# Nanobody substitutions against a thermonuclease family protein

The target is a thermonuclease family protein from the Brucella/Ochrobactrum group.

Target sequence: MARVIDGDTISIRQQRVRIAAIDACEKKQSGLLHGETWPCGLVARSYLRKMIDGKHVSCRIVDVDRYNRSVGQCFLENKDIGLAMVRAGQAEAMLRYLPRNHGIDIADYGYAENEARERLLGIWAADVESPPLYNHIGIVE

Starting nanobody (VHH), numbered sequentially: QLQLVESGGGLVQAGGSMRLSCAASRNILGLVMGWHRQAPGKQRELVAKIASSKTYYADSVKGRFTISRDNTKNTVYLQMNSLKVEDTAVYYCAADNLWTFDEYWGQGTQVTVSS

Here is the predicted structure of the unmutated complex.
């Protein structure tokens, strides 16, 4: 049974898995929607929870990061959870750091992100600093 | 319990203009507002969307339709110019809550464009 930690991290049988190929708002990250604070990190977490919390999720591990955290492509039945997050505008596609033989069909991620952006879904409806930029300038908690 | 009520539909000749209104029963500040349409025998399609200062338009209506909102009146508008027979459809107002993911829909208003 899966437990959601944040918008791109889950726990399966007490093992944390970073969802490959995506970058969601950090847990404490916020943006602005119509001048009001919109907690994009908590919203992304809530969206992933509604999708998968307490359900059977299987992950194919594609990498291990420098902190020994598993990085994987995760599925609810036959549906790619990371792709679903990107399609809903709850995460950006992050394809740059994938290992060489990752086995993920990355073309779908690009198309999903462009559609979400154009249709103003999730983070694209708000003024949010890009998750990579947010992480880069050290405003992460 | 957000209620959306569309108005302004009806019959119009091709080349004409029409303005649809969508009155919301509550404050719309935290909502992403939009218009969809469903032509006979076709799937419902997104026509226009407005969130904060950002707008989206389907390619089929760009340059002809304009979405706007008046937050003080809790109302969203769709100005439709240079109407074509292909614009004939039931037009639905929609709202998305980005905190809860709840979706709200109006009852629809018929727009008929005659040649």
């Amino acid at each position: 049974m899966a437990r959601v930690i944040d918008g791109d991290t889950i726990s399966i049988r007490q093992q944390r898995v970073r969802i490959a190929a995506i970058d969601a708002c950090e847990k404490k990250q916020s943006g602005l929607l119509h001048g009001e604070t919109w907690p994009c990190g908590l919203v992304a977490r809530s969206y992933l929870r509604k999708m998968i919390d307490g359900k059977h999720v299987s992950c194919r591990i594609v990498d291990v990061d420098r902190y020994n955290r598993s990085v994987g492509q995760c599925f609810l039945e036959n549906k790619d959870i990371g792709l679903a997050m990107v399609r809903a505008g709850q995460a950006e596609a992050m394809l740059r750091y994938l290992p060489r033989n990752h086995g993920i069909d990355i073309a779908d991620y690009g198309y999903a992100e462009n559609e979400a952006r154009e249709r103003l879904l999730g983070i694209w409806a708000a003024d949010v600093e890009s998750p990579p930029l947010y992480n880069h300038i050290g405003i992460v908690e | 319990q957000l209620q959306l009520v569309e108005s302004g539909g009806g019959l119009v000749q091709a080349g004409g203009s029409m303005r649809l209104s969508c009155a919301a029963s509550r404050n719309i500040l935290g909502l992403v507002m939009g218009w969809h349409r469903q032509a006979p025998g076709k799937q419902r399609e997104l026509v226009a969307k407005i969130a904060s200062s950002k707008t989206y338009y389907a390619d089929s209506v760009k340059g002809r339709f304009t979405i706007s909102r008046d937050n003080t009146k809790n109302t969203v508008y769709l100005q439709m110019n240079s109407l074509k027979v292909e614009d004939t459809a039931v037009y639905y107002c929609a709202a998305d809550n980005l905190w809860t993911f709840d979706e709200y829909w109006g009852q629809g208003t018929q727009v008929t464009v005659s040649s």

All structures and binding effects here are computed, not measured.

## Tryptophan in place of Tyr56

Tryptophan in place of the binder's Tyr56, in CDR2, is computed to be unfavorable. The tyrosine rests against target Glu118, Arg119 and Leu120, whereas the mutant cannot be placed reliably on the target. The larger indole may not fit this surface. The starting design remains the baseline.

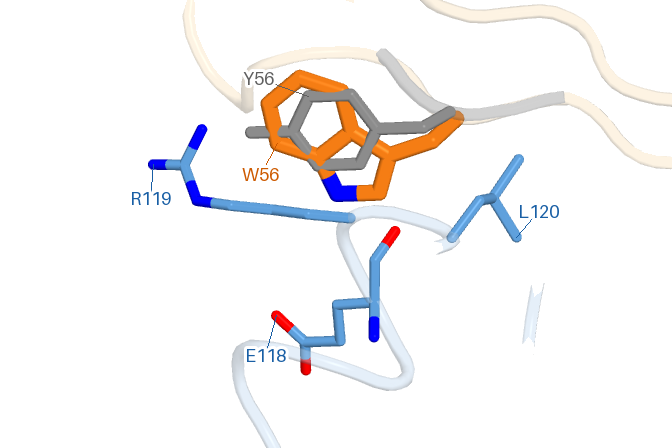
Tryptophan in place of Tyr56 beside target Glu118, Arg119 and Leu120, with the old side chain gray, the new one orange and target residues blue. Throughout, dashed lines are the polar contacts of just the one model drawn; the text follows the consensus of the predictions, so the two can differ.

## Glycine in place of Leu29

In CDR1, glycine in place of Leu29 is expected to leave affinity about the same. The leucine only grazes target His34 and Glu36, while the glycine backbone hydrogen-bonds to His34. That bond may offset the small loss of contact. The baseline keeps leucine.

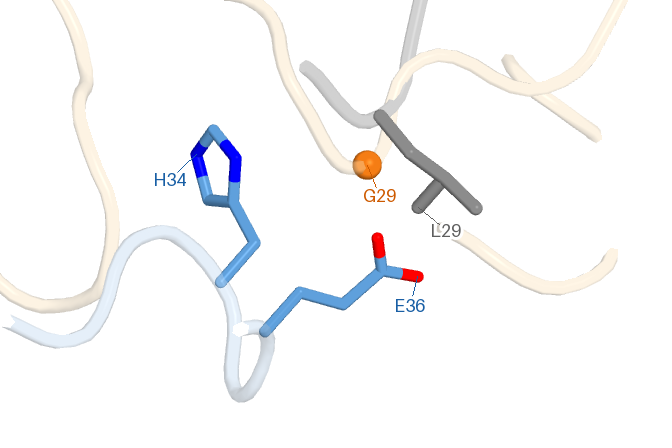
Glycine in place of Leu29, with target His34 and Glu36.

## Isoleucine in place of Val32

Isoleucine in place of Val32, also in CDR1, is expected to reduce affinity and is not kept. Valine just reaches target Ala125, and isoleucine lies against both Leu33 and Ala125. The added hydrophobic contact does not explain the loss.

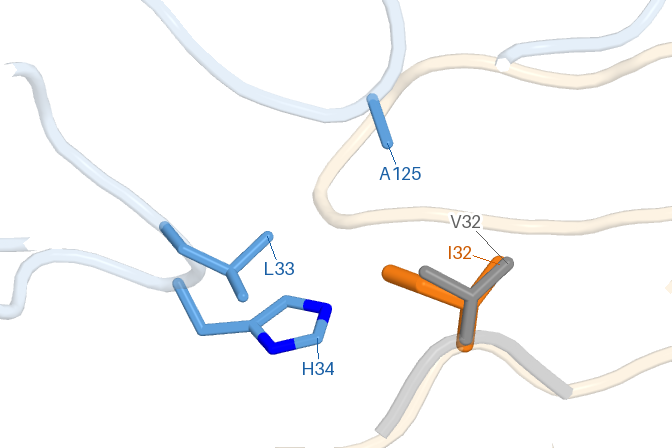
Isoleucine in place of Val32, with target Leu33, His34 and Ala125.

## Tryptophan in place of Thr100

With tryptophan in place of Thr100 in CDR3, the mutant is computed to be strongly unfavorable. The threonine's backbone hydrogen-bonds to target Lys50, but no dependable binding mode emerges for the mutant. A bulky ring may disturb the shape of the loop. Threonine stays.

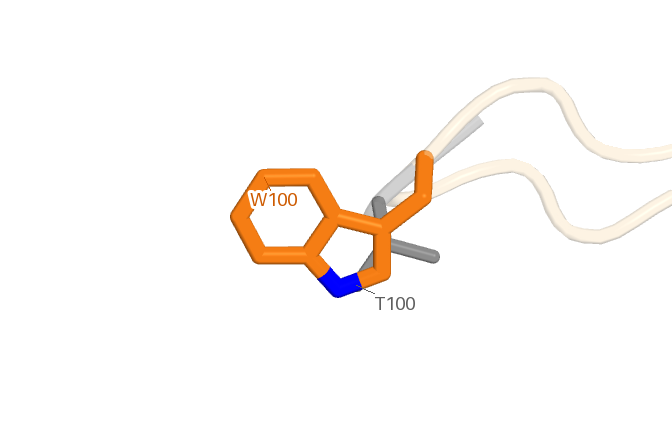
Tryptophan in place of Thr100, with no target residue near enough to draw.

## Tyrosine in place of Leu31

Tyrosine in place of Leu31 in CDR1 is computed to be favorable, and this mutant becomes the baseline. The leucine has no consistent contact with the target, and the tyrosine only brushes target His34. Meanwhile, the salt bridge between binder Lys54 and target Asp127 drops out of the model. These contacts leave the gain unexplained.

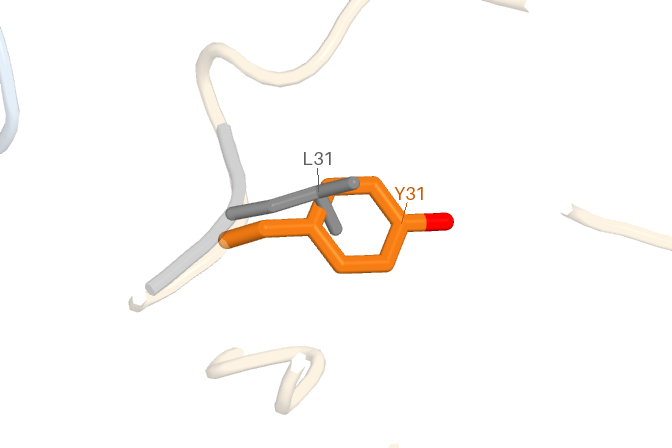
Tyrosine in place of Leu31, with no target residue within drawing range.

## Arginine in place of Tyr56

Arginine in place of Tyr56 in CDR2 is expected to reduce affinity sharply, so the baseline stands. Arginine still lies against target Glu118 and Leu120 and adds a hydrogen bond to the backbone of Arg117, but the tyrosine's contact with Arg119 is gone. A positive charge is probably unwelcome beside these target arginines.

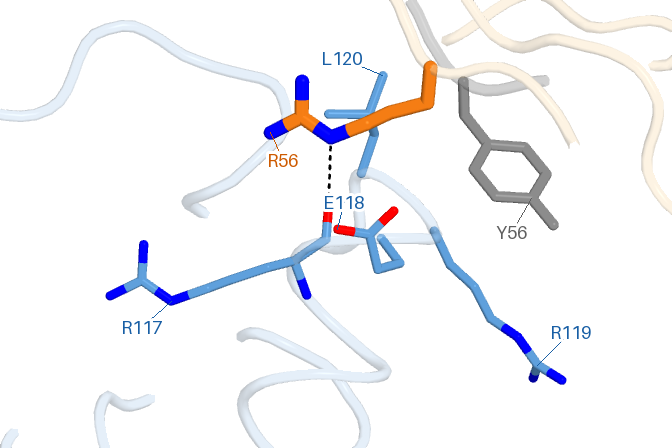
Arginine in place of Tyr56, with target Arg117, Glu118, Arg119 and Leu120.

## Asparagine in place of Ser52

The CDR2 mutant with asparagine in place of Ser52 is expected to enhance affinity. Serine hydrogen-bonds only to target His34, through both side chain and backbone. Asparagine keeps those bonds, adds others to the target backbone at Leu32 and Ala125, and nestles against Leu33. Its longer side chain ends in an amide that both donates and accepts hydrogen bonds, which likely helps it bridge these stretches of the target. Asn52 joins Tyr31 in the baseline.

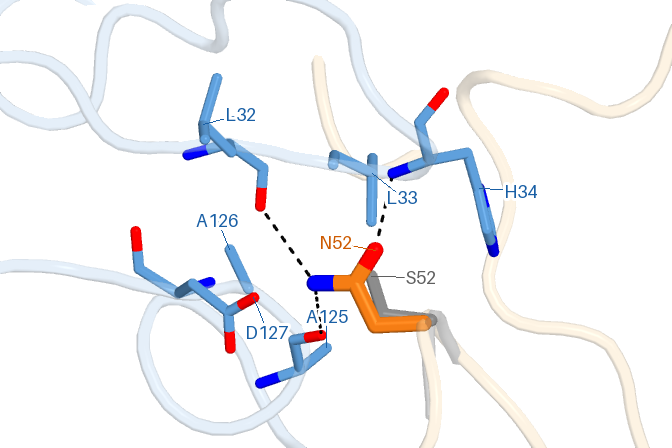
Asparagine in place of Ser52, with target Leu32 to His34 and Ala125 to Asp127.

## Tyrosine in place of Asn52

Tyrosine in place of the binder's new Asn52 is computed to be highly unfavorable. Where asparagine bonds to the target backbone at Leu32, His34 and Ala125, the mutant yields no trustworthy complex. A site that accepts serine and asparagine may be too tight for an aromatic ring. Asparagine is retained.

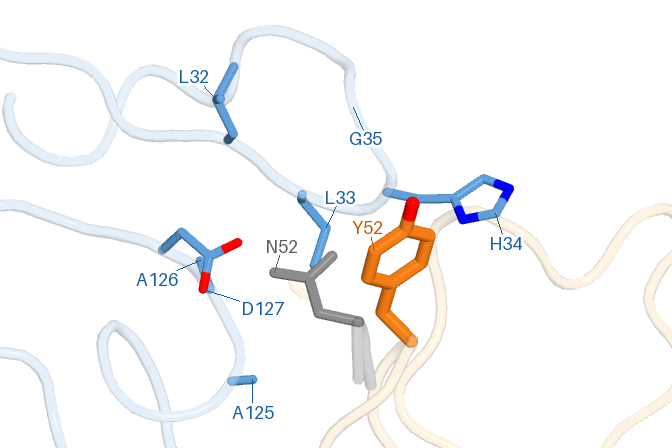
Tyrosine in place of Asn52, with target Leu32 to Gly35 and Ala125 to Asp127.

## Methionine in place of Ile50

Methionine in place of Ile50 in CDR2 is computed to be roughly neutral and is not carried forward. Both side chains make only glancing contact with target Leu120, so exchanging one hydrophobic residue for the other probably changes little at the interface.

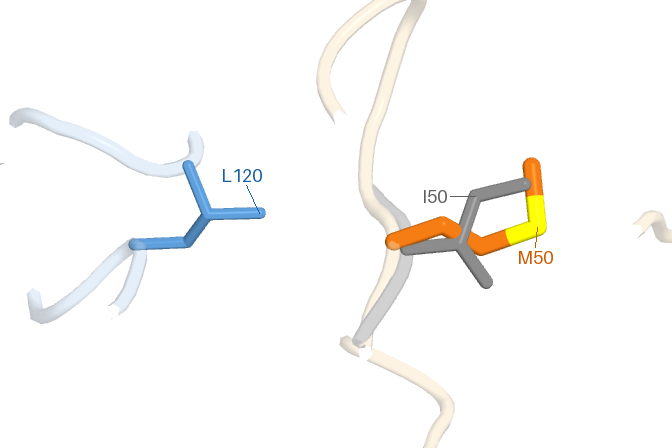
Methionine in place of Ile50, with target Leu120.

## Valine in place of Tyr56

Little change in affinity is expected from valine in place of the binder's Tyr56. In this baseline the tyrosine leans on target Arg119 and Leu120. Valine meets Glu118 and Leu120, and binder Lys49 gains contact with target Leu120. The ring thus appears dispensable when a compact, uncharged side chain replaces it. The baseline keeps tyrosine.

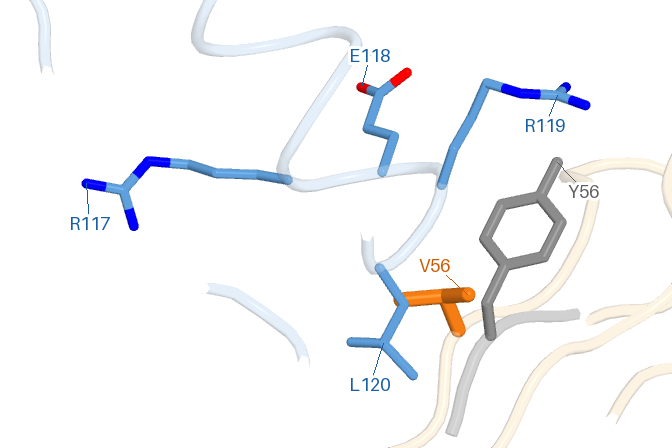
Valine in place of Tyr56, with target Arg117 to Leu120.

## Leucine in place of Lys54

Leucine in place of Lys54 in CDR2 is expected to reduce affinity greatly. The lysine runs along target Leu120, hydrogen-bonds to the backbone of Trp124 and Ala126, and in this baseline again forms a salt bridge with Asp127. The mutant's placement is too uncertain to describe. Leucine can supply neither the charge nor the side-chain hydrogen bonds, which plausibly explains the loss. Lysine stays.

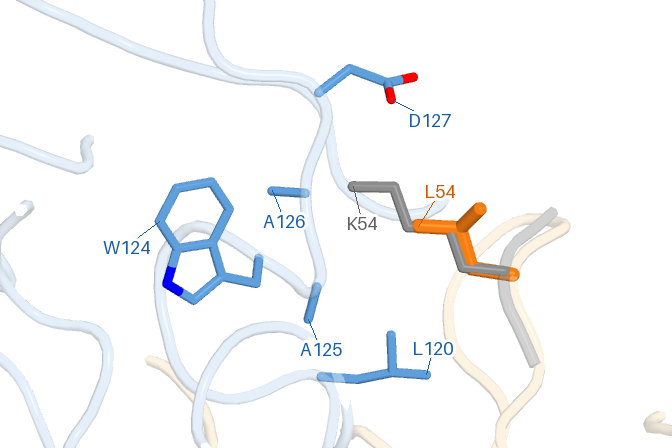
Leucine in place of Lys54, with target Leu120 and Trp124 to Asp127.

## Isoleucine in place of Phe101

In CDR3, isoleucine in place of Phe101 is computed to be about neutral. Phenylalanine covers Val43, Ser46 and Tyr47 on a target helix, while isoleucine keeps only the Tyr47 contact. A smaller hydrophobic side chain seems sufficient here, but the baseline is unchanged.

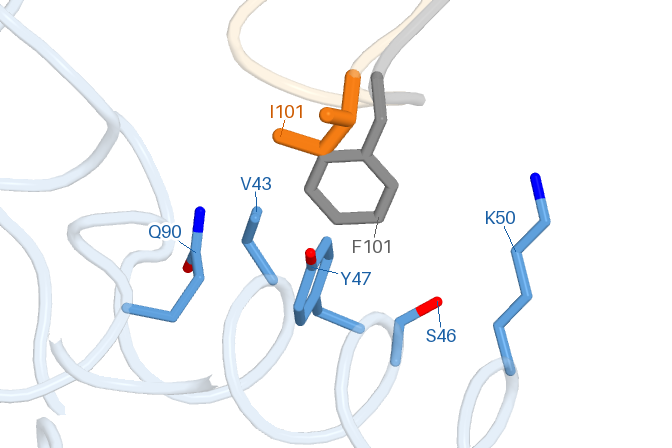
Isoleucine in place of Phe101, with target Val43, Ser46, Tyr47, Lys50 and Gln90.

## Threonine in place of Trp99

Threonine in place of Trp99 in CDR3 is computed to be favorable and enters the baseline. Tryptophan lies against target Trp38 and Pro39, whereas threonine hydrogen-bonds to Trp38 and contacts Val43. Elsewhere, binder Tyr56 gains a hydrogen bond to target Arg119, and binder Asn52 loses its bond to target Ala125. With a hydroxyl and a methyl group, threonine may match this site more closely than the large indole does.

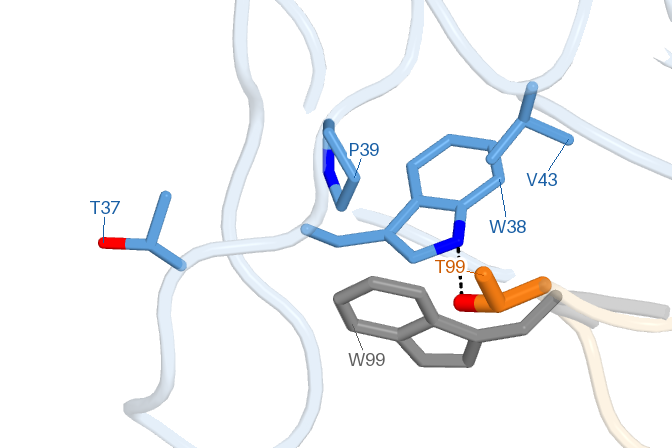
Threonine in place of Trp99, with target Thr37, Trp38, Pro39 and Val43.

## Glutamate in place of Phe101

A large reduction in affinity is expected from glutamate in place of the binder's Phe101. The ring now spans target Val43, Ser46, Tyr47 and Lys50, but glutamate merely skims Lys50. Binder Lys49 gains contact with target Leu120 and binder Asn52 regains its bond to target Ala125, without making up the difference. Since isoleucine is tolerated, the likely problem is a charge on a largely hydrophobic patch. Phenylalanine remains.

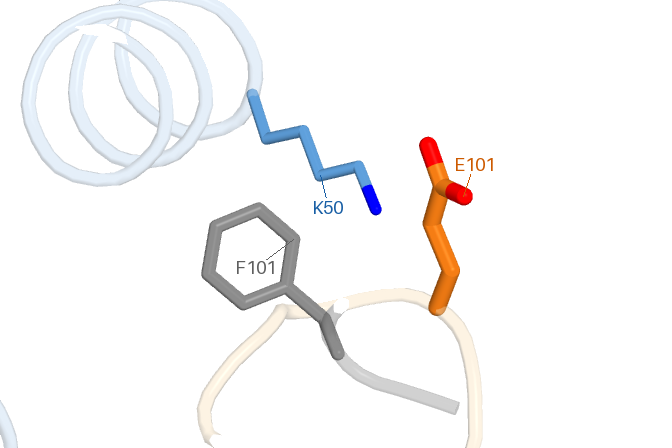
Glutamate in place of Phe101 near target Lys50, with the old binder overlaid on the new pose.

## Arginine in place of Tyr56, with Thr99 present

On the current baseline, arginine in place of the binder's Tyr56 is computed to be unfavorable and is not adopted. Arginine again contacts target Glu118 and Leu120 and bonds to the Arg117 backbone, but gives up the tyrosine's packing and hydrogen bond with Arg119. A loss in both backgrounds supports the idea that positive charge fits poorly here.

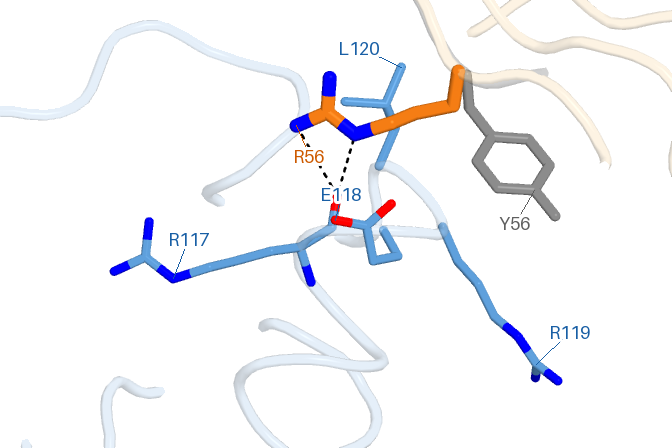
Arginine in place of Tyr56, with target Arg117 to Leu120.

## Tyr31, Asn52 and Thr99 together

The best design has tyrosine in place of Leu31, asparagine in place of Ser52 and threonine in place of Trp99. Together they are expected to enhance affinity greatly over the starting nanobody, and the interface is modelled with confidence.

Final sequence: QLQLVESGGGLVQAGGSMRLSCAASRNILGYVMGWHRQAPGKQRELVAKIANSKTYYADSVKGRFTISRDNTKNTVYLQMNSLKVEDTAVYYCAADNLTTFDEYWGQGTQVTVSS

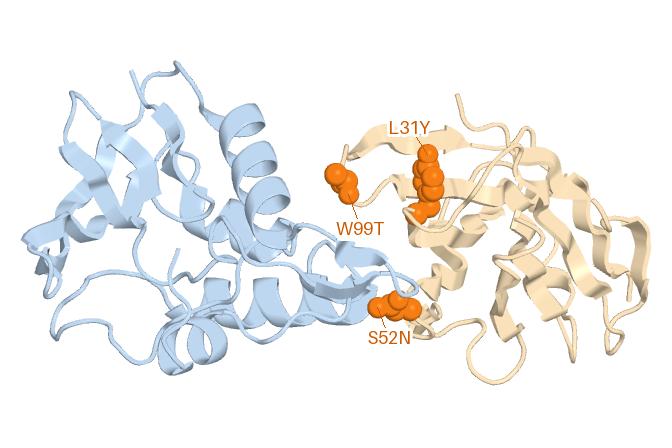
The whole final complex, with the target pale blue, the binder pale orange and the substituted side chains as orange spheres.

In this model, CDR2 engages the target from Leu32 to His34 and from Glu118 to Asp127. CDR3 covers target Trp38 and the helix from Val43 to Lys50, while binder Leu29 and framework Arg69 meet target His34. Binder Lys49, Ala51 and Leu98 also make contacts, though they, like Arg69, are untested by substitution.

In CDR2, the predictions favor polar side chains that reach the target's backbone: a compact asparagine at 52 and a lysine at 54, which also pairs with target Asp127. Binder position 56 suits an uncharged tyrosine or valine. In CDR3, they favor a small, hydrogen-bonding threonine at 99 and a hydrophobic phenylalanine or isoleucine at 101. Tyrosine is preferred at 31 in CDR1, for unclear reasons. On the binder, the predictions argue against tryptophan at 56 or 100, tyrosine at 52, isoleucine at 32, leucine at 54, arginine at 56 and glutamate at 101.